Designing an antibody Fv against a DoxX family protein

The target is a DoxX family protein from Actinomycetes, or possibly one domain of it. Its site is mostly helical, with a loop between helices.

Target sequence: MSSHTAFPTDKISIAGTGLAIVGASHFVAPQAFAPITSPLFPDNTRAWTLRNGGAETAIGMALTDRRTRPIGWFGLAAYLGFLGFRALQAQR

Starting Fv: VH: QVQLQESGPGLVEPSGTLSLTCAVSGGSIDRGAPWTWVRQTPGTGLEWIGEIRYTGKTNYNPSLKSRVTISVDKSKNQFSLKLSSVIAADTAAYYCARFDNSTQTLDYWGQGTLVTVSS VL: DIQMTQSPSSLSASVGDRVSITCRASQNIYTWLNWYQQKPGKAPKLLINAASTLQSGVPSRVSGSGSGTDFTLTISSLQSEDFATYYCQQIADDPFTFGQGTKVEIK

Predicted structure:
Amino acid sequence: MSSHTAFPTDKISIAGTGLAIVGASHFVAPQAFAPITSPLFPDNTRAWTLRNGGAETAIGMALTDRRTRPIGWFGLAAYLGFLGFRALQAQR
Amino acid sequence: QVQLQESGPGLVEPSGTLSLTCAVSGGSIDRGAPWTWVRQTPGTGLEWIGEIRYTGKTNYNPSLKSRVTISVDKSKNQFSLKLSSVIAADTAAYYCARFDNSTQTLDYWGQGTLVTVSS
Amino acid sequence: DIQMTQSPSSLSASVGDRVSITCRASQNIYTWLNWYQQKPGKAPKLLINAASTLQSGVPSRVSGSGSGTDFTLTISSLQSEDFATYYCQQIADDPFTFGQGTKVEIK
């Protein structure tokens, strides 16, 4: 039995689903993510916890479906660039 | 470990200004989360007054915003509360506290100081 | 402002009793809720953050649960040091409001 089910199991779809779950988890237990969020977003940490969760959910979902994956890759690059910029500001 | 201690006059005349200082030891006011004032009365319970960040940025309870000023003195490792035009309802125990950004909690509190507004 | 309503306002209990205190928010606050214990003449002491996460040094008989608008603090077997007033606080939106408190008294 070498064939998979009807649900695709490629590596990018798996990673996208994982990211969407992590993103959605921000809305269930947002204080669990505050320690990760506060170093980059010391002002309005609570709001940024939810904003980052929403962004990660949307990007993860976009990566899961091959039709939306190019949008997902663009979104991920923009998000990581933004986080990198915030990290440089925090060092100052 | 961080320790906070309130100081200031315990008695203020009506229409005067309540002025308190919180001295921070065992940690630096230049780091971490907003520095917070909370008050407590039997009638209103615990009431968040406002906070100040090490940058000087403030955030105040809208119900008190017109009368409250919170300030920080980094060189003395202190932050302060001024409440103007006081009335009897401002009689309360006043606490300073640290808001920990990583846990989103008021994790260290001063012992509190009673301020009475009375003629 | 987000209103926080605690119930009951006071309760009488004996050592060994299971007690529960509820806190209701006027709107969804996810898990942005903290619990504090206060003894007479003392500052509040943080017990629980994120609705359910116990602080270091808090005994395991204390627990918190809930999300959204309804939250519960439970002490499974009340001890003499647990007689105090308990407050919930939301930190979802400014001003960060507290519940009115629940006084736990010895029966």

All structures and binding changes here are computed predictions, not experimental observations. The prefixes H: and L: mark the binder's heavy and light chains, and unprefixed residues are the target's. Numbering runs sequentially along each chain.

At the start, H:Gln104, L:Trp32, L:Ile91 and L:Phe96 surround Arg46. The light chain also meets Phe27, Pro30 and Gln31, while the heavy chain reaches Pro35 and the loop residues Pro42 and Asp43. Each candidate is built on and compared with the baseline, the best design so far.

1. In CDR-H3, H:Gln104 lies against Arg46 and hydrogen-bonds to it. How does H:Q104G alter recognition of the target? Predicted recognition worsens, and the change is dropped. No reliable bound structure emerges, perhaps because glycine removes the packing and loosens the loop.

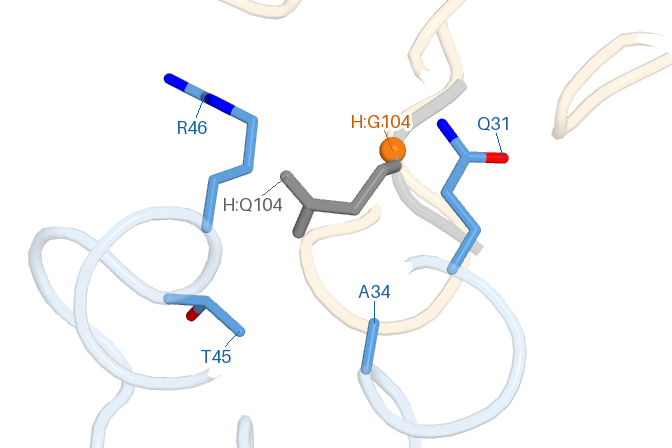
H:Q104G, with the old side chain gray, the new one orange, and target residues Gln31, Ala34, Thr45 and Arg46 blue. Only one of the repeated predictions is pictured each time, with dashes for its possible hydrogen bonds; some don't hold up in repeat predictions, and the text doesn't count them.

2. H:Ser102 in CDR-H3 rests on Pro35, and L:Ala92 in CDR-L3 grazes Arg46. What does H:S102R + L:A92Q do to binding? It leaves predicted binding about as is, so the baseline stays. The arginine still rests on Pro35, the glutamine brushes Arg46 and Leu50, and H:Lys57 gains a salt bridge to Asp43, with no evident net benefit.

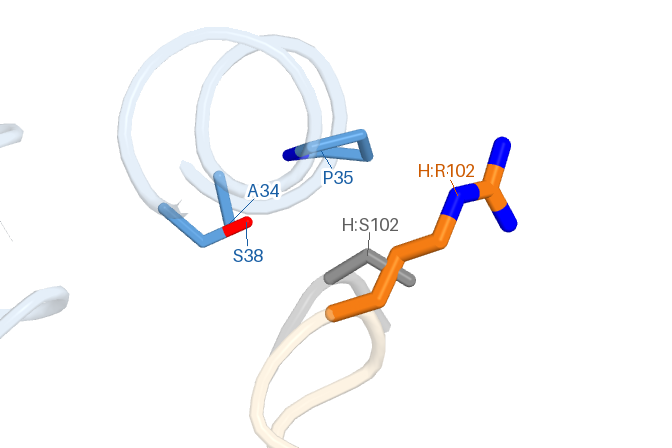
H:S102R with Ala34, Pro35 and Ser38.

3. In CDR-L1, L:Tyr30 leans on Phe27, and L:Trp32 covers Pro30, Gln31 and Arg46. Would L:Y30W + L:W32L strengthen binding? No, it is predicted to weaken, and the pair is discarded. The complex cannot be modelled with confidence. Leucine probably cannot replace the broad tryptophan ring, though either change could be responsible.

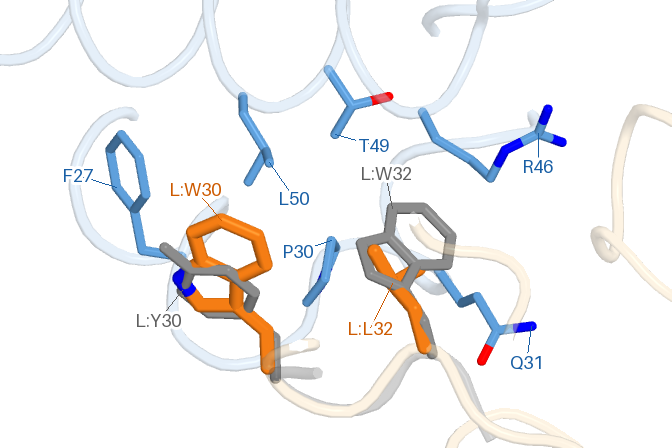
L:Y30W + L:W32L with Phe27, Pro30, Gln31 and Arg46.

4. L:Phe96 in CDR-L3 sits against Arg46. How does L:F96N affect recognition? Predicted recognition is essentially unchanged, and the baseline keeps phenylalanine. Asparagine only skims Arg46, suggesting that the ring contributes little in this setting.

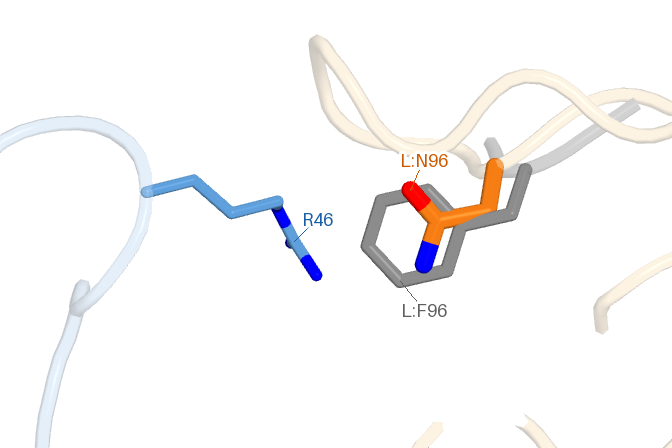
L:F96N with Arg46.

5. H:Ser102 offers Pro35 a small side chain. What happens to binding with H:S102W? The change erodes predicted binding and is set aside. No dependable placement is found, possibly because a bulky, rigid ring cannot fit beside Pro35 as flexible arginine can.

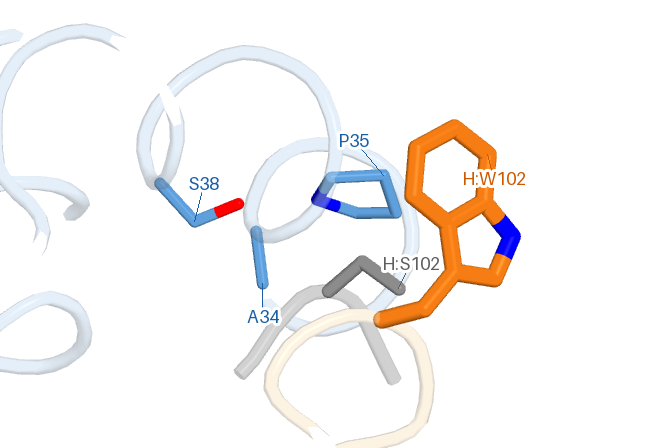
H:S102W with Ala34, Pro35 and Ser38.

6. H:Gln104 hydrogen-bonds to Arg46, while L:Thr31 in CDR-L1 lightly touches Val28 through Gln31. Would H:Q104D + L:T31S bind more strongly? No, modelled binding weakens, and the baseline stands. The bound arrangement is uncertain. Aspartate's charge suits Arg46, but its side chain may be too short, and the serine may also contribute.

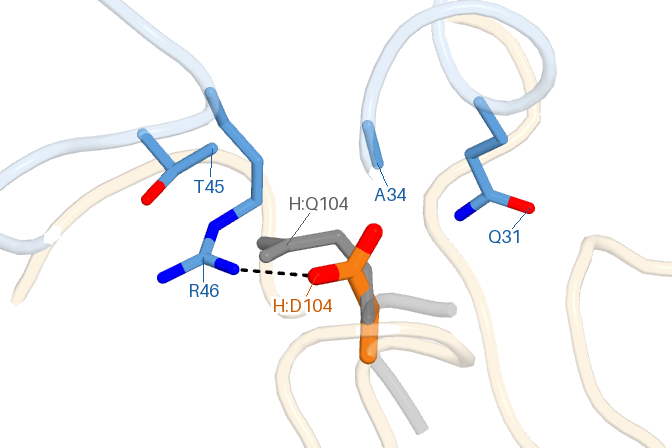
H:Q104D with Gln31, Ala34, Thr45 and Arg46.

7. H:Ser102, against Pro35, carries a hydroxyl group. How does removing it with H:S102A alter recognition? Predicted recognition is about the same, so serine stays. Alanine keeps the Pro35 contact, and H:Lys57 settles against Asp43 in a salt bridge. The hydroxyl appears dispensable.

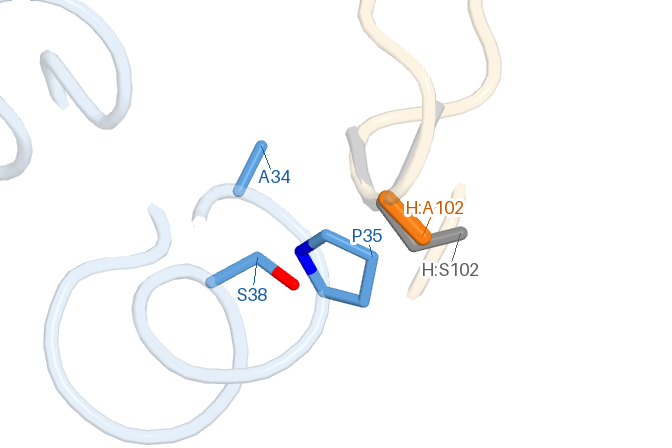
H:S102A with Ala34, Pro35 and Ser38.

8. H:Phe99 in CDR-H3 grazes Arg46, and framework residue L:Asn49 hydrogen-bonds to Gln31. What does H:F99Y + L:N49T do to binding? It leaves computed binding roughly as is and is not adopted. Tyrosine still grazes Arg46, threonine makes no lasting contact, and H:Gln104 loses its hydrogen bond to Arg46. Neither lost bond seems essential.

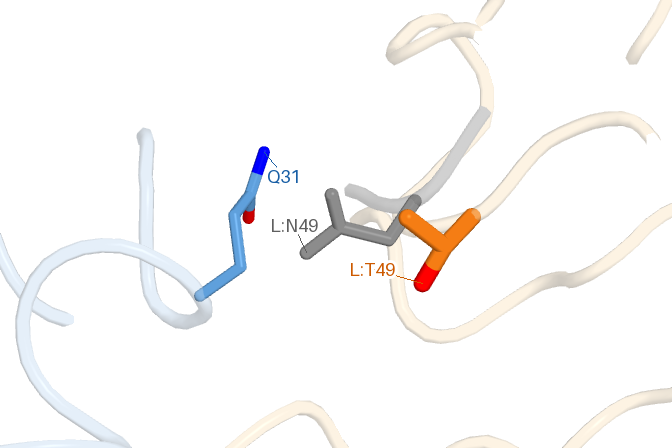
L:N49T with Gln31.

9. In CDR-H3, H:Phe99 and H:Thr103 make glancing contact with Arg46 and Gln31, respectively. Would H:F99S + H:T103N tighten binding? No, it is expected to weaken, and both changes are dropped. No trustworthy complex results. Such marginal contacts do not explain the loss, though these residues may support the loop's shape.

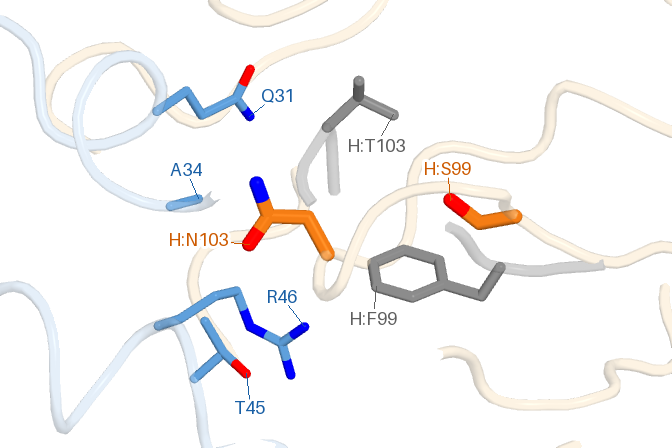
H:F99S + H:T103N laid onto the earlier design's pose, with Gln31, Ala34, Thr45 and Arg46.

10. H:Pro34 in CDR-H1 has no persistent target contact, and L:Leu33 in CDR-L1 brushes Gln31. How does H:P34W + L:L33H alter recognition? Predicted recognition improves greatly, and this candidate becomes the baseline. H:Trp34 hydrogen-bonds to the Pro42 backbone and lies against Asp43, while L:His33 only brushes Gln31. H:Arg53 shifts its packing from Asp43 to Pro42, H:Lys57 moves against Asp43, and H:Arg31 hydrogen-bonds to the Ala90 backbone. Tryptophan plausibly anchors the target loop with a broad ring and a hydrogen-bond donor, both absent in proline, but neither change is tested alone.

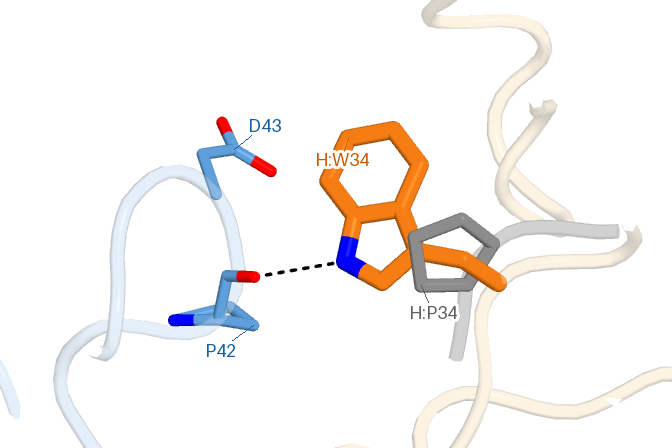
H:P34W with Pro42 and Asp43.

11. H:Phe99 skims Arg46, and L:Phe96 presses against it. What does H:F99R + L:F96D do to binding? It erodes predicted binding, so both phenylalanines stay. The aspartate forms a salt bridge with Arg46, but the new arginine puts a positive charge near that same residue. Repulsion, or the cost of burying charges, may outweigh the bridge.

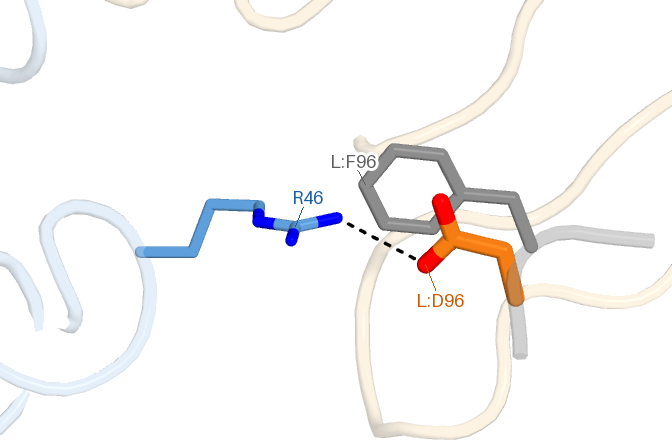
L:F96D with Arg46.

12. In the baseline's CDR-H3, H:Asn101 touches Ser38 and hydrogen-bonds to Thr45 and the Pro42 backbone. H:Gln104 lies against Thr45 and Arg46, hydrogen-bonding to the latter. Would H:N101Q + H:Q104E strengthen binding? Yes, predicted binding gets stronger, and both changes join the baseline. H:Gln101 keeps the Ser38 contact, while H:Glu104 rests on Ala34 and forms a salt bridge with Arg46. H:Lys57 trades its packing on Asp43 for the salt bridge H:Arg53 had held, L:Trp32 reaches Leu50, and L:Asp94 loses a salt bridge to Arg46. Glutamate may combine suitable charge with the reach aspartate lacks, although the gain belongs to the pair.

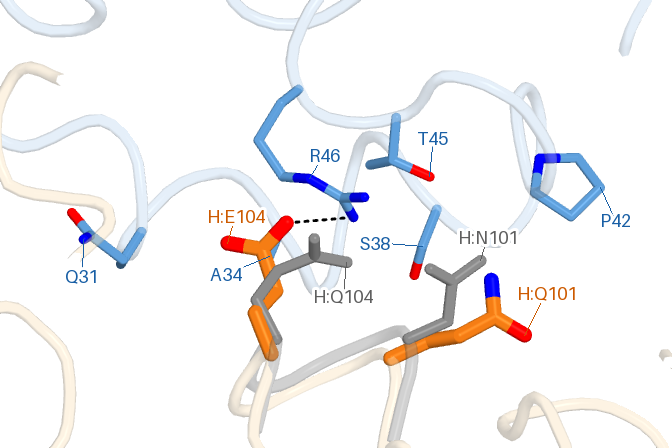
H:N101Q + H:Q104E with Ala34, Ser38, Pro42, Thr45 and Arg46.

13. H:Arg53 in CDR-H2 leans on Pro42, and H:Glu104 touches Ala34 and pairs with Arg46. How does H:R53W + H:E104R affect recognition? Predicted recognition worsens sharply, and the baseline holds. No reliable binding mode emerges. Reversing the charge probably turns attraction to Arg46 into repulsion, and the tryptophan may add crowding.

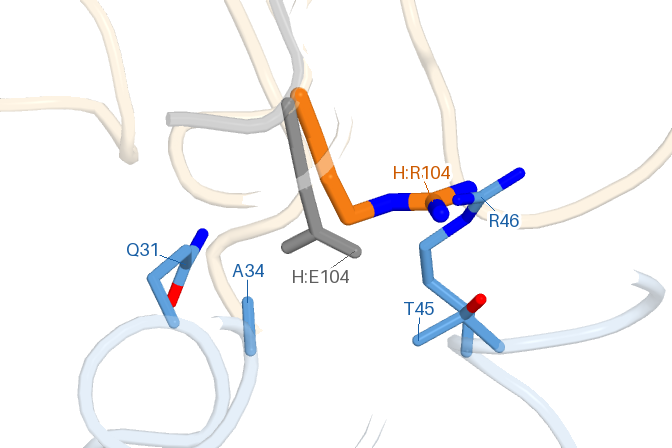
H:E104R laid onto the earlier design's pose, with Gln31, Ala34, Thr45 and Arg46.

14. L:Ala92 just reaches Arg46. What does L:A92K do to binding? It boosts predicted binding and enters the baseline. Lysine makes only faint contact with Arg46 and Leu50, so the contacts do not explain the gain.

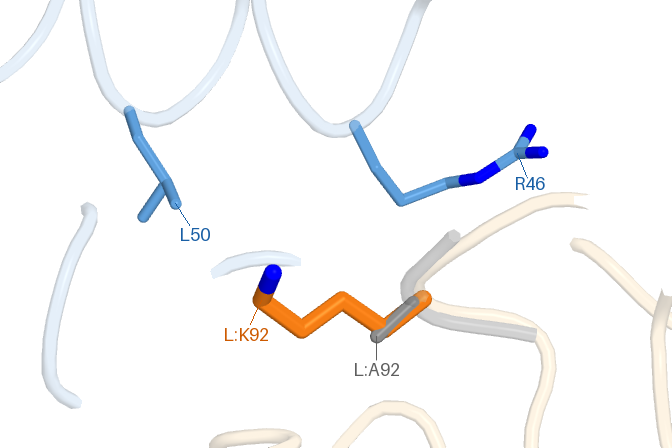
L:A92K with Arg46 and Leu50.

15. L:Tyr30 now lies against Phe27 and Leu50, while L:Asp94 in CDR-L3 grazes Arg46. Would L:Y30T + L:D94E bind more strongly? No, modelled binding weakens greatly, and the pair is rejected. Threonine only brushes Phe27 and Pro30, and the glutamate sits near the likewise negative Asp43. H:Ser102 loses its packing against Pro35, and L:Thr31 loses a backbone hydrogen bond to Gln31. Lost packing and repulsion may both contribute.

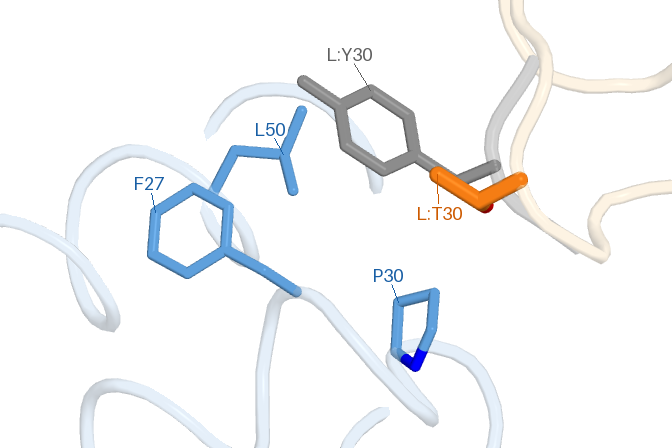
L:Y30T with Phe27, Pro30 and Leu50.

16. The ring of L:Tyr30 spans Phe27 and Leu50. How does L:Y30Q alter recognition? Predicted recognition worsens, so tyrosine stays. Glutamine merely skims Phe27, Pro30 and Leu50, and H:Ser102 again loses its hold on Pro35. This hydrophobic patch seems to prefer an aromatic ring to a flexible polar chain.

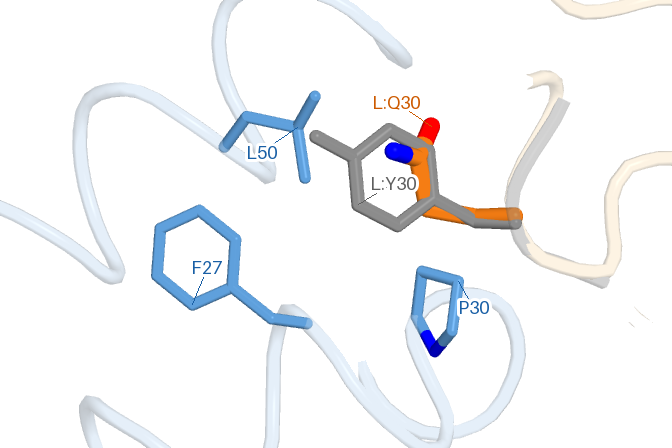
L:Y30Q with Phe27, Pro30 and Leu50.

The best design carries H:P34W + H:N101Q + H:Q104E + L:L33H + L:A92K. It is predicted to bind far better than the start, with a confidently modelled interface.

Final Fv: VH: QVQLQESGPGLVEPSGTLSLTCAVSGGSIDRGAWWTWVRQTPGTGLEWIGEIRYTGKTNYNPSLKSRVTISVDKSKNQFSLKLSSVIAADTAAYYCARFDQSTETLDYWGQGTLVTVSS VL: DIQMTQSPSSLSASVGDRVSITCRASQNIYTWHNWYQQKPGKAPKLLINAASTLQSGVPSRVSGSGSGTDFTLTISSLQSEDFATYYCQQIKDDPFTFGQGTKVEIK

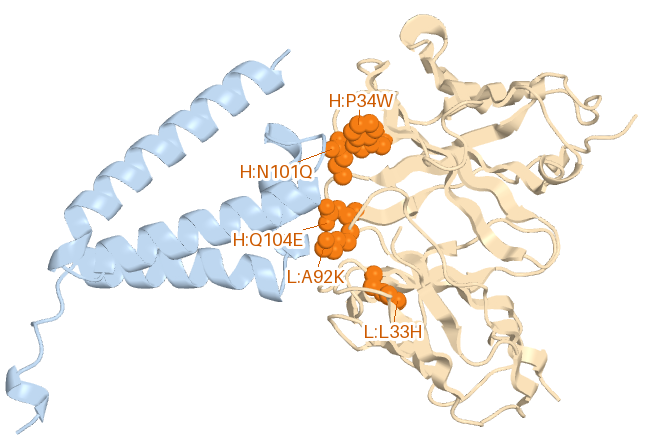
The final complex, with the target pale blue, the binder pale orange and side chains that differ from the start as orange spheres.

Around Arg46, the predictions favor a long acidic side chain, H:Glu104, alongside the broad ring of L:Trp32 and a backbone hydrogen bond from L:Ile91. At Pro42 and Asp43, they favor a large hydrogen-bonding ring, H:Trp34, supported by polar H:Gln101 and positive H:Lys57. The evidence for the three heavy-chain changes, and for L:His33, comes only from pairs. Phe27 and Leu50 suit aromatic L:Tyr30, and L:Lys92 helps for reasons that remain unclear.

The predictions argue against replacing L:Tyr30 with a smaller polar residue, H:Ser102 with tryptophan, or H:Glu104 with glycine. Less directly, the paired changes warn against shortening that acid, shrinking L:Trp32, or facing Arg46 or Asp43 with a like charge at close range.